# Shaping a minibinder against an Hsp90 activator homologue

How can a small helical protein grip a surface that mixes oily side chains, charges and exposed backbone? Covering nonpolar groups is usually favorable, but every polar group taken out of water needs a new partner. Here that problem is posed by the Activator of Hsp90 ATPase homologue 1/2-like C-terminal domain-containing protein from the Terrabacteria group.

The target sequence: MAADRVEREVLIEAPIEVVWAVITEPEHVKQWFADEAEIELRPGGRGELTFAGKATKKPIAVPIRIEAVEPPRRLAYRWMLPAGEEPRPGNSILVEFILAQEGENTRLQVVESGLQRMPWSDSEKQSYSADHADGWATHVESLRKYAPGVQASALS

The starting 73-residue minibinder: MSEREREIARKKKRLYEIIDELLEEYPEEVRKDQKAQAMIASVHPAGGVAESALDTYLKIAEEFLEKVEEASR

The two are predicted to dock like this:
């Protein structure tokens, strides 16, 4: 049976306010995660992440629903949203970005959870979990590399 | 290239062709189907598909394409 959570933790050499901006502002999100991003940054806010054709030619727009905005320490949203229903545990997947100040740096934990309650087969859940573990490893490393450059060029 | 490597490449090519067809011909059907959306979104961000997920995703993609093609007739 697939694990309920996929998680990744890294230390980012940037101040927590910079990392917060990097995960919440669409112009930054486009540098490490999605090819396009729209985010209404408030609880209940709608958003959309568009992933353009790295392996395929056509982009896919993935809607998100913001669940929590607790600057500078926690952003949560749901994705894999049900058509025609409000997102909730059991019908969508929760993504959390949890930040903690660590000296001059930021400890980031990304947690994707709620997989066990999805109406999918065990093999489908296992495949999702394996792919998203690889995906988060890739994207979180991109974020780790990108964020310090924002500090170097943007802060005064 | 080994026979295993050729088989994996063939399956990946087929999967990506189906995803492109779905996104081109049935974008609203994809948008409305949680499992199809999850499969496609998993493939796009990583720039590929994990080999351990390939058979499962190919099955999802083939079954979904058949379903939407049947519904459109």

All structures and binding effects here are computed, and none is an experimental result. Each mutant is compared with the parent sequence, the best design up to that point.

## The flanking helices

What happens in the binder's fourth helix with glutamate in place of Thr56 and tryptophan in place of Tyr57? Predicted binding is about the same. Glu56 trades a hydrogen bond to the target's Ser127 for one to Ser123, but approaches the like-charged Glu124. Trp57 retains tyrosine's hydrogen bond to the target's Asp131. Gains and costs may cancel.

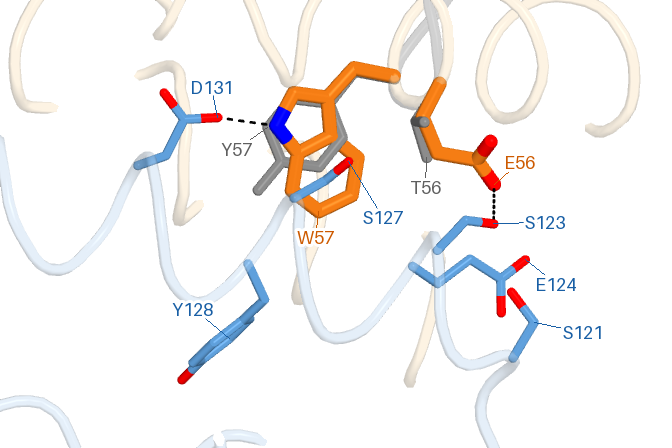
Glutamate and tryptophan in place of Thr56 and Tyr57, with old side chains gray, new ones orange and target residues, including Ser123, Glu124, Ser127 and Asp131, blue. In every panel, a dashed line is a polar contact in that particular model; the discussion ignores those that don't recur across predictions.

How does the first helix respond to phenylalanine in place of Ile19? Predicted binding is essentially unchanged. Either side chain rests on the target's Thr56, so the ring finds no new partner.

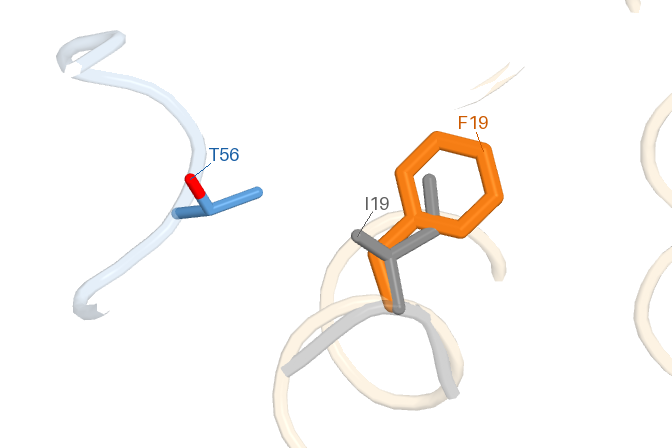
Phenylalanine in place of Ile19, beside the target's Thr56.

And with alanine in place of Ile19 and lysine in place of Leu23? This mutant is predicted to bind worse. Ala19 loses touch with the target's Thr56, while Lys23 hydrogen-bonds to that threonine and the Phe51 backbone. Lost nonpolar packing or a positive charge beside the target's Lys58 could be responsible.

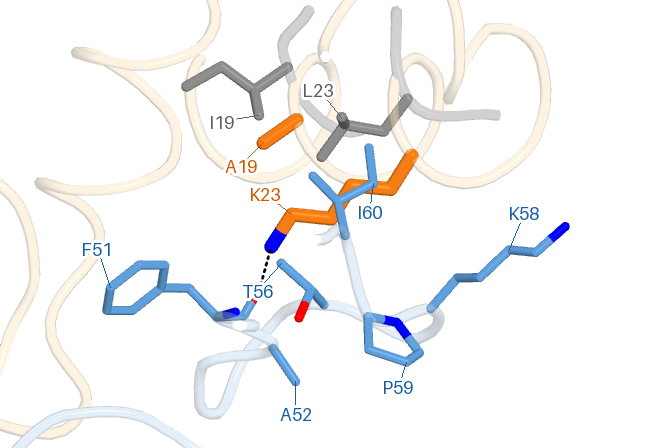
Alanine and lysine in place of Ile19 and Leu23, near the target's Phe51, Thr56, Lys58 and Ile60.

## The third helix and its adjoining loop

What does glutamate in place of Ser42 do? Predicted binding is weaker. Glutamate preserves serine's hydrogen bond to the target's His132 but brings a negative charge up to Asp131, which probably repels it.

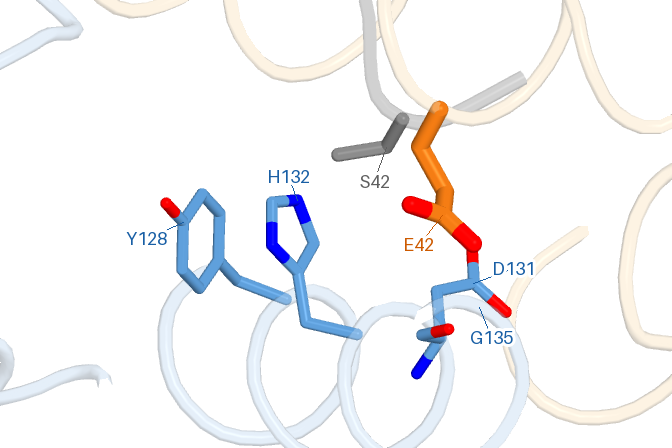
Glutamate in place of Ser42, near the target's Asp131 and His132.

What about serine in place of Ala46? The mutant is predicted to bind better and becomes the parent sequence. Neither residue steadily touches the target, so local contacts do not explain this. Elsewhere, the binder's Arg31 gains a backbone hydrogen bond with the target's Ala83, and the binder's Gln34 gains one to Trp120 while losing another to the Met80 backbone.

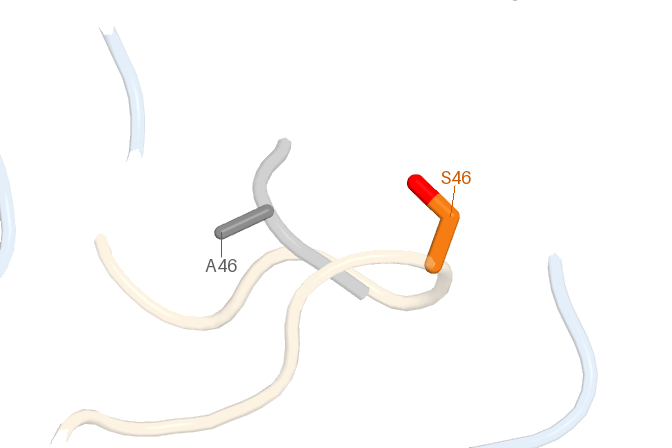
Serine in place of Ala46, with the old binder laid onto the new pose and no target residue close enough to draw.

How does the binder fare with alanine in place of Gln34? Predicted binding is far weaker, and the mutant has no reliably modelled position on the target. Glutamine hydrogen-bonds to the target's Trp120 and the backbone of Gly90 and Asn91, and lies against Pro82 and Met118. A methyl group cannot form those bonds, which suggests that an anchor is lost.

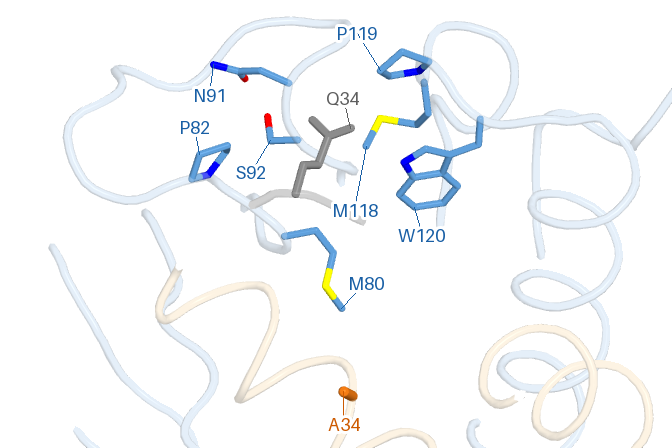
Alanine in place of Gln34, laid onto the parent's pose near the target's Pro82, Asn91, Met118 and Trp120.

What follows from glutamine in place of Ser42, with asparagine in place of Ala50 in the loop? The pair is predicted to bind worse. Gln42 keeps the bond to the target's His132 and adds one to the Asp131 backbone, while Asn50 bonds to Asp134. However, the binder's Arg31 loses its backbone bond to the target. The extra bulk may shift the fit, though neither mutation is isolated.

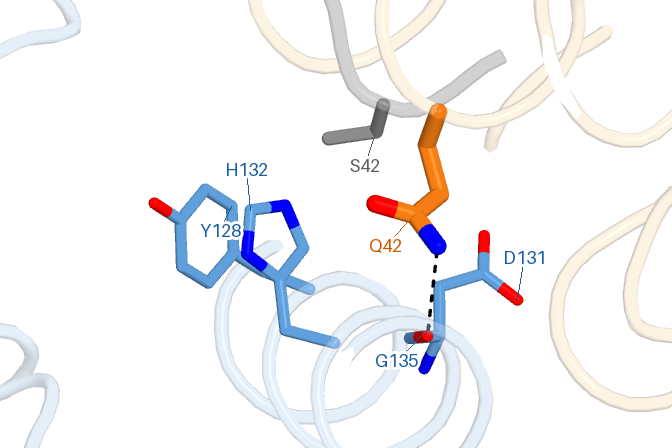
Glutamine in place of Ser42, near the target's Asp131 and His132.

What is the effect of phenylalanine in place of Lys35? Predicted binding is much weaker. Both side chains lie against the target's Trp120 and Glu124, but only lysine forms a salt bridge with the glutamate. The ring probably covers that charge without compensating for it.

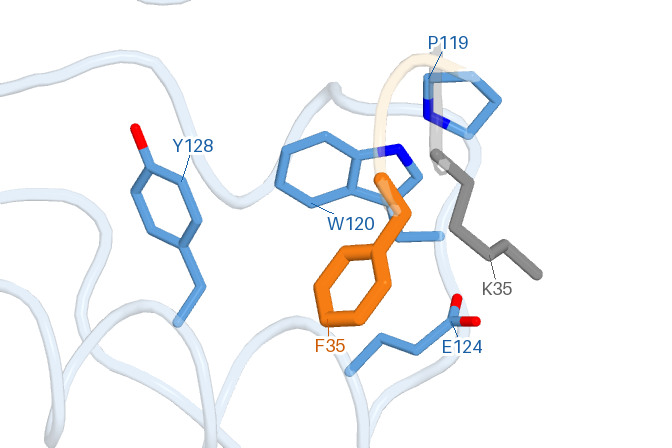
Phenylalanine in place of Lys35, beside the target's Trp120 and Glu124.

Does isoleucine in place of Ala41 change anything? Predicted binding stays about level. Alanine touches the target's Met80, and isoleucine also reaches Phe51, Ile60 and Val62. Meanwhile the binder's Ala50 and Thr56 lose their hydrogen bonds to the target, perhaps offsetting the added packing.

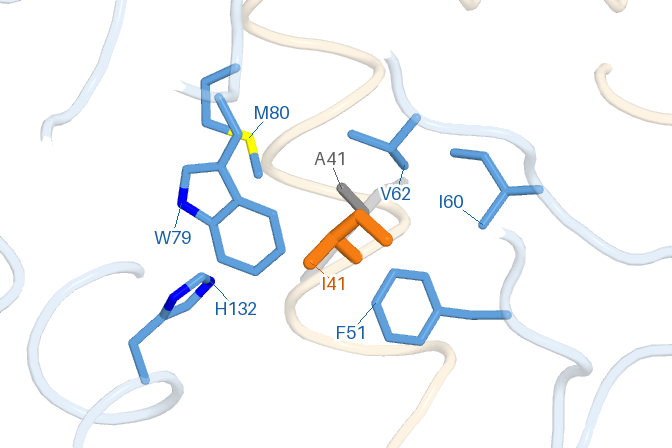
Isoleucine in place of Ala41, among the target's Phe51, Ile60, Val62 and Met80.

What comes of aspartate in place of Val43 and arginine in place of Ala50? This mutant is predicted to bind worse. Valine has no steady contact, whereas Asp43 bonds to the target's Ala55 backbone. Arg50 forms salt bridges with the target's Asp131 and Asp134 but lacks alanine's backbone bond to Asp131. Exposed salt bridges compete with water and may not repay the disturbance.

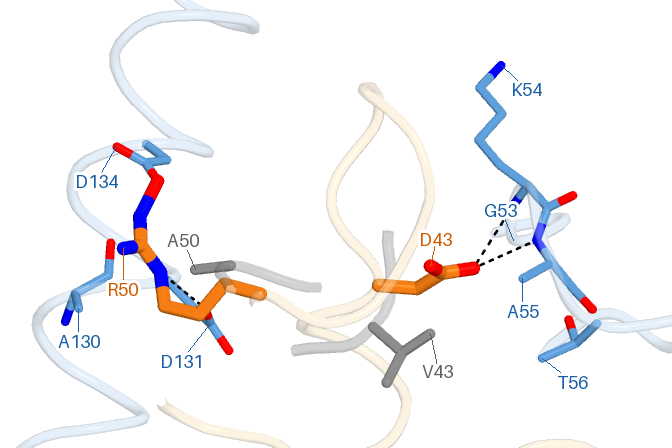
Aspartate and arginine in place of Val43 and Ala50, near the target's Ala55, Asp131 and Asp134.

How about leucine in place of Ala38, with methionine in place of Ala53 in the fourth helix? Predicted binding is far weaker. Ala38 nestles among the target's Met80, Trp120 and Tyr128, whereas leucine leaves Met80 and meets Glu124. Met53 spreads beyond the target's Ser127 to Ser123 and Glu124. Either larger side chain might wedge the surfaces apart.

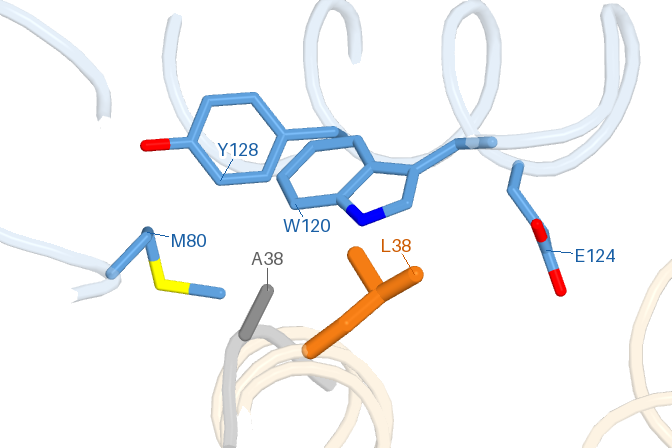
Leucine in place of Ala38, near the target's Met80, Trp120, Glu124 and Tyr128.

What happens with tyrosine in place of Gln37 and isoleucine in place of His44? Predicted binding is stronger, and both mutations enter the parent sequence. Gln37 bonds to the target's Leu81 backbone, whereas tyrosine bonds to the Ala61 backbone and covers Ile60 and Met80. His44 has no steady contact in the outgoing parent, but isoleucine meets the target's Phe51, Thr56, Pro59 and Ile60. Together they plausibly bury more oily surface.

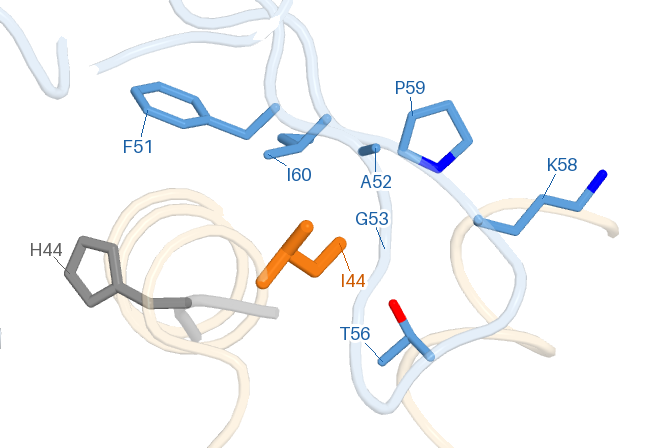
Isoleucine in place of His44, near the target's Phe51, Thr56, Pro59 and Ile60.

## Helices on either side of the loop

In the binder's fourth helix, what does serine in place of Thr56 do? Predicted binding hardly changes. Threonine lies against the target's Glu124 and hydrogen-bonds to Ser127, while serine only grazes them. These contacts seem dispensable.

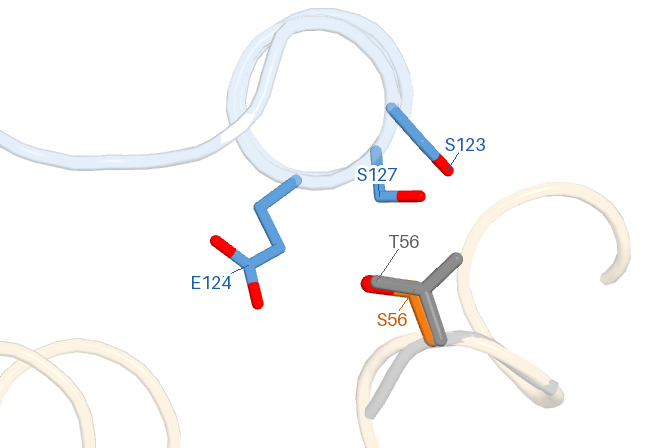
Serine in place of the binder's Thr56, near the target's Ser123, Glu124 and Ser127.

How does the third helix take valine in place of Tyr37 and asparagine in place of Ser42? The mutant is predicted to bind far worse. Valine still touches the target's Met80 but gives up Ile60 and the Ala61 backbone bond. Asn42 keeps the bond to the target's His132. Losing tyrosine's reach is a likely cause, although asparagine may contribute.

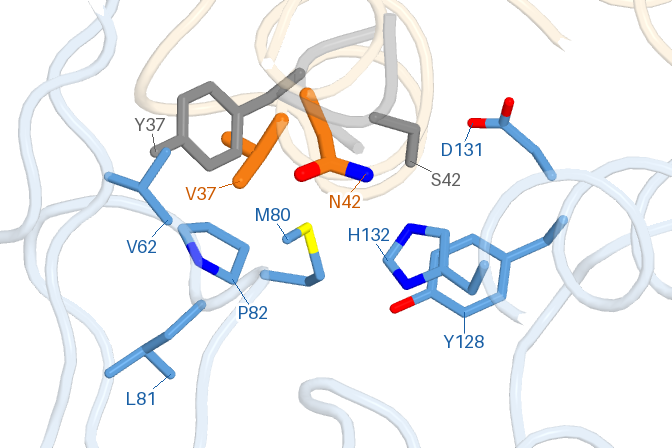
Valine and asparagine in place of Tyr37 and Ser42, near the target's Val62, Met80 and His132.

What about alanine in place of the binder's Thr56? Predicted binding is comparable to the parent's. Alanine merely brushes the target's Ser123 and Ser127, suggesting that even the hydroxyl is unnecessary.

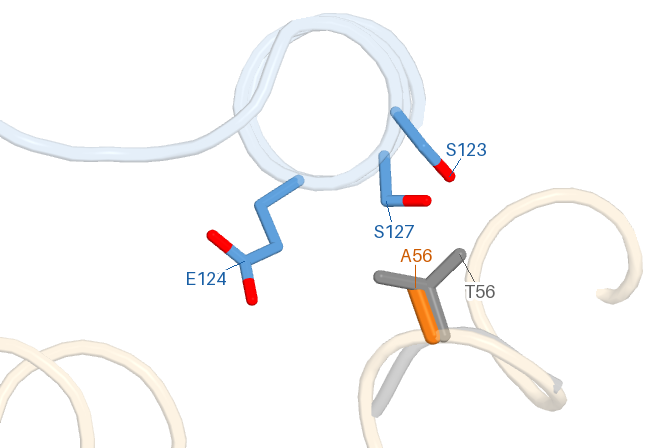
Alanine in place of the binder's Thr56, near the target's Ser123, Glu124 and Ser127.

## The target's aromatic patch and nearby loops

What results from glutamine in place of Arg31, in the second helix, and tyrosine in place of Ile44? Predicted binding is weaker. Gln31 keeps the backbone bond to the target's Ala83 but not arginine's packing there. Tyr44 adds hydrogen bonds to the target's Thr56 and the Lys58 backbone, while the binder's Tyr16 and Asp20, respectively, lose contact with those residues. The ring may displace existing partners, though either mutation could be costly.

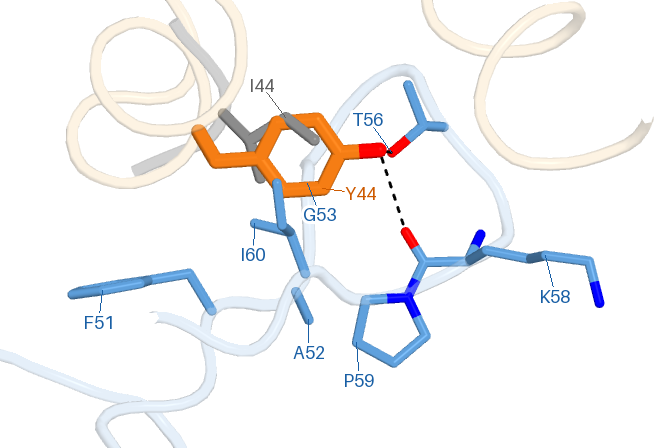
Tyrosine in place of Ile44, near the target's Phe51, Thr56, Lys58 and Ile60.

How does lysine in place of Pro45, in the third helix, fare? It is predicted to bind about equally well. Proline touches the target's Phe51 and Ile60, while lysine leaves Ile60 and reaches Phe33 and Trp79. The cost of taking its charge out of water may cancel the new packing.

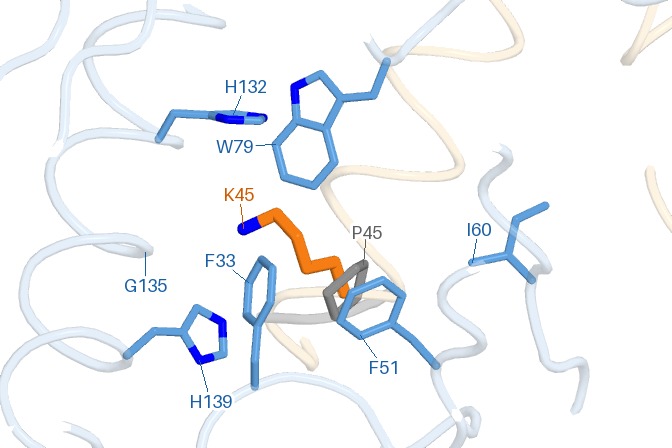
Lysine in place of Pro45, near the target's Phe33, Phe51 and Trp79.

And phenylalanine in place of Pro45? This mutant is predicted to bind better and is kept. The ring settles among the target's Phe33, Phe51, Trp79, His132, Gly135, Trp136 and His139, and its backbone hydrogen-bonds to His139. It appears to fill an aromatic pocket without burying a charge.

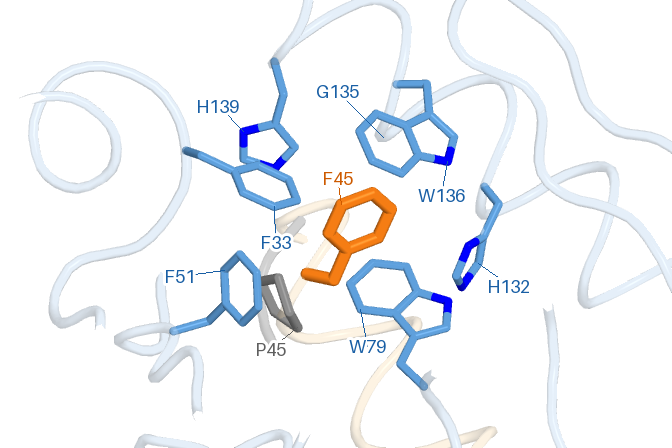
Phenylalanine in place of Pro45, among the target's Phe33, Phe51, Trp79, Trp136 and His139.

## What the target asks of a binder

The best design carries Tyr37, Ile44, Phe45 and Ser46. It is predicted to bind far better than the starting design, with a confidently modelled interface.

Its sequence: MSEREREIARKKKRLYEIIDELLEEYPEEVRKDQKAYAMIASVIFSGGVAESALDTYLKIAEEFLEKVEEASR

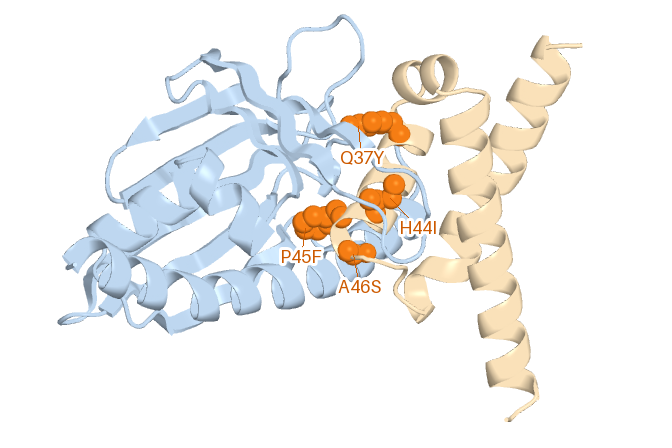
The final complex, with the target pale blue, the binder pale orange and side chains that differ from the start as orange spheres.

The predictions favor an interface carried by the binder's third helix. It needs the hydrogen-bonding amide of Gln34 for the target's backbone near Asn91, the positive charge of Lys35 for Glu124, and the ring of Phe45 for the aromatic pocket. Tyr37 and Ile44 are favored as a pair around the target's Ile60, and Ser46 helps for reasons the contacts leave unclear.

Binder position 56 tolerates several side chains, and extra nonpolar bulk at 19 or 41 brings no predicted gain. Small residues look safest at 38, 42, 50 and 53, though most of that evidence comes from paired mutations. The predictions argue against an acid at 42 beside the target's Asp131, and against adding polar contacts at the expense of an existing fit.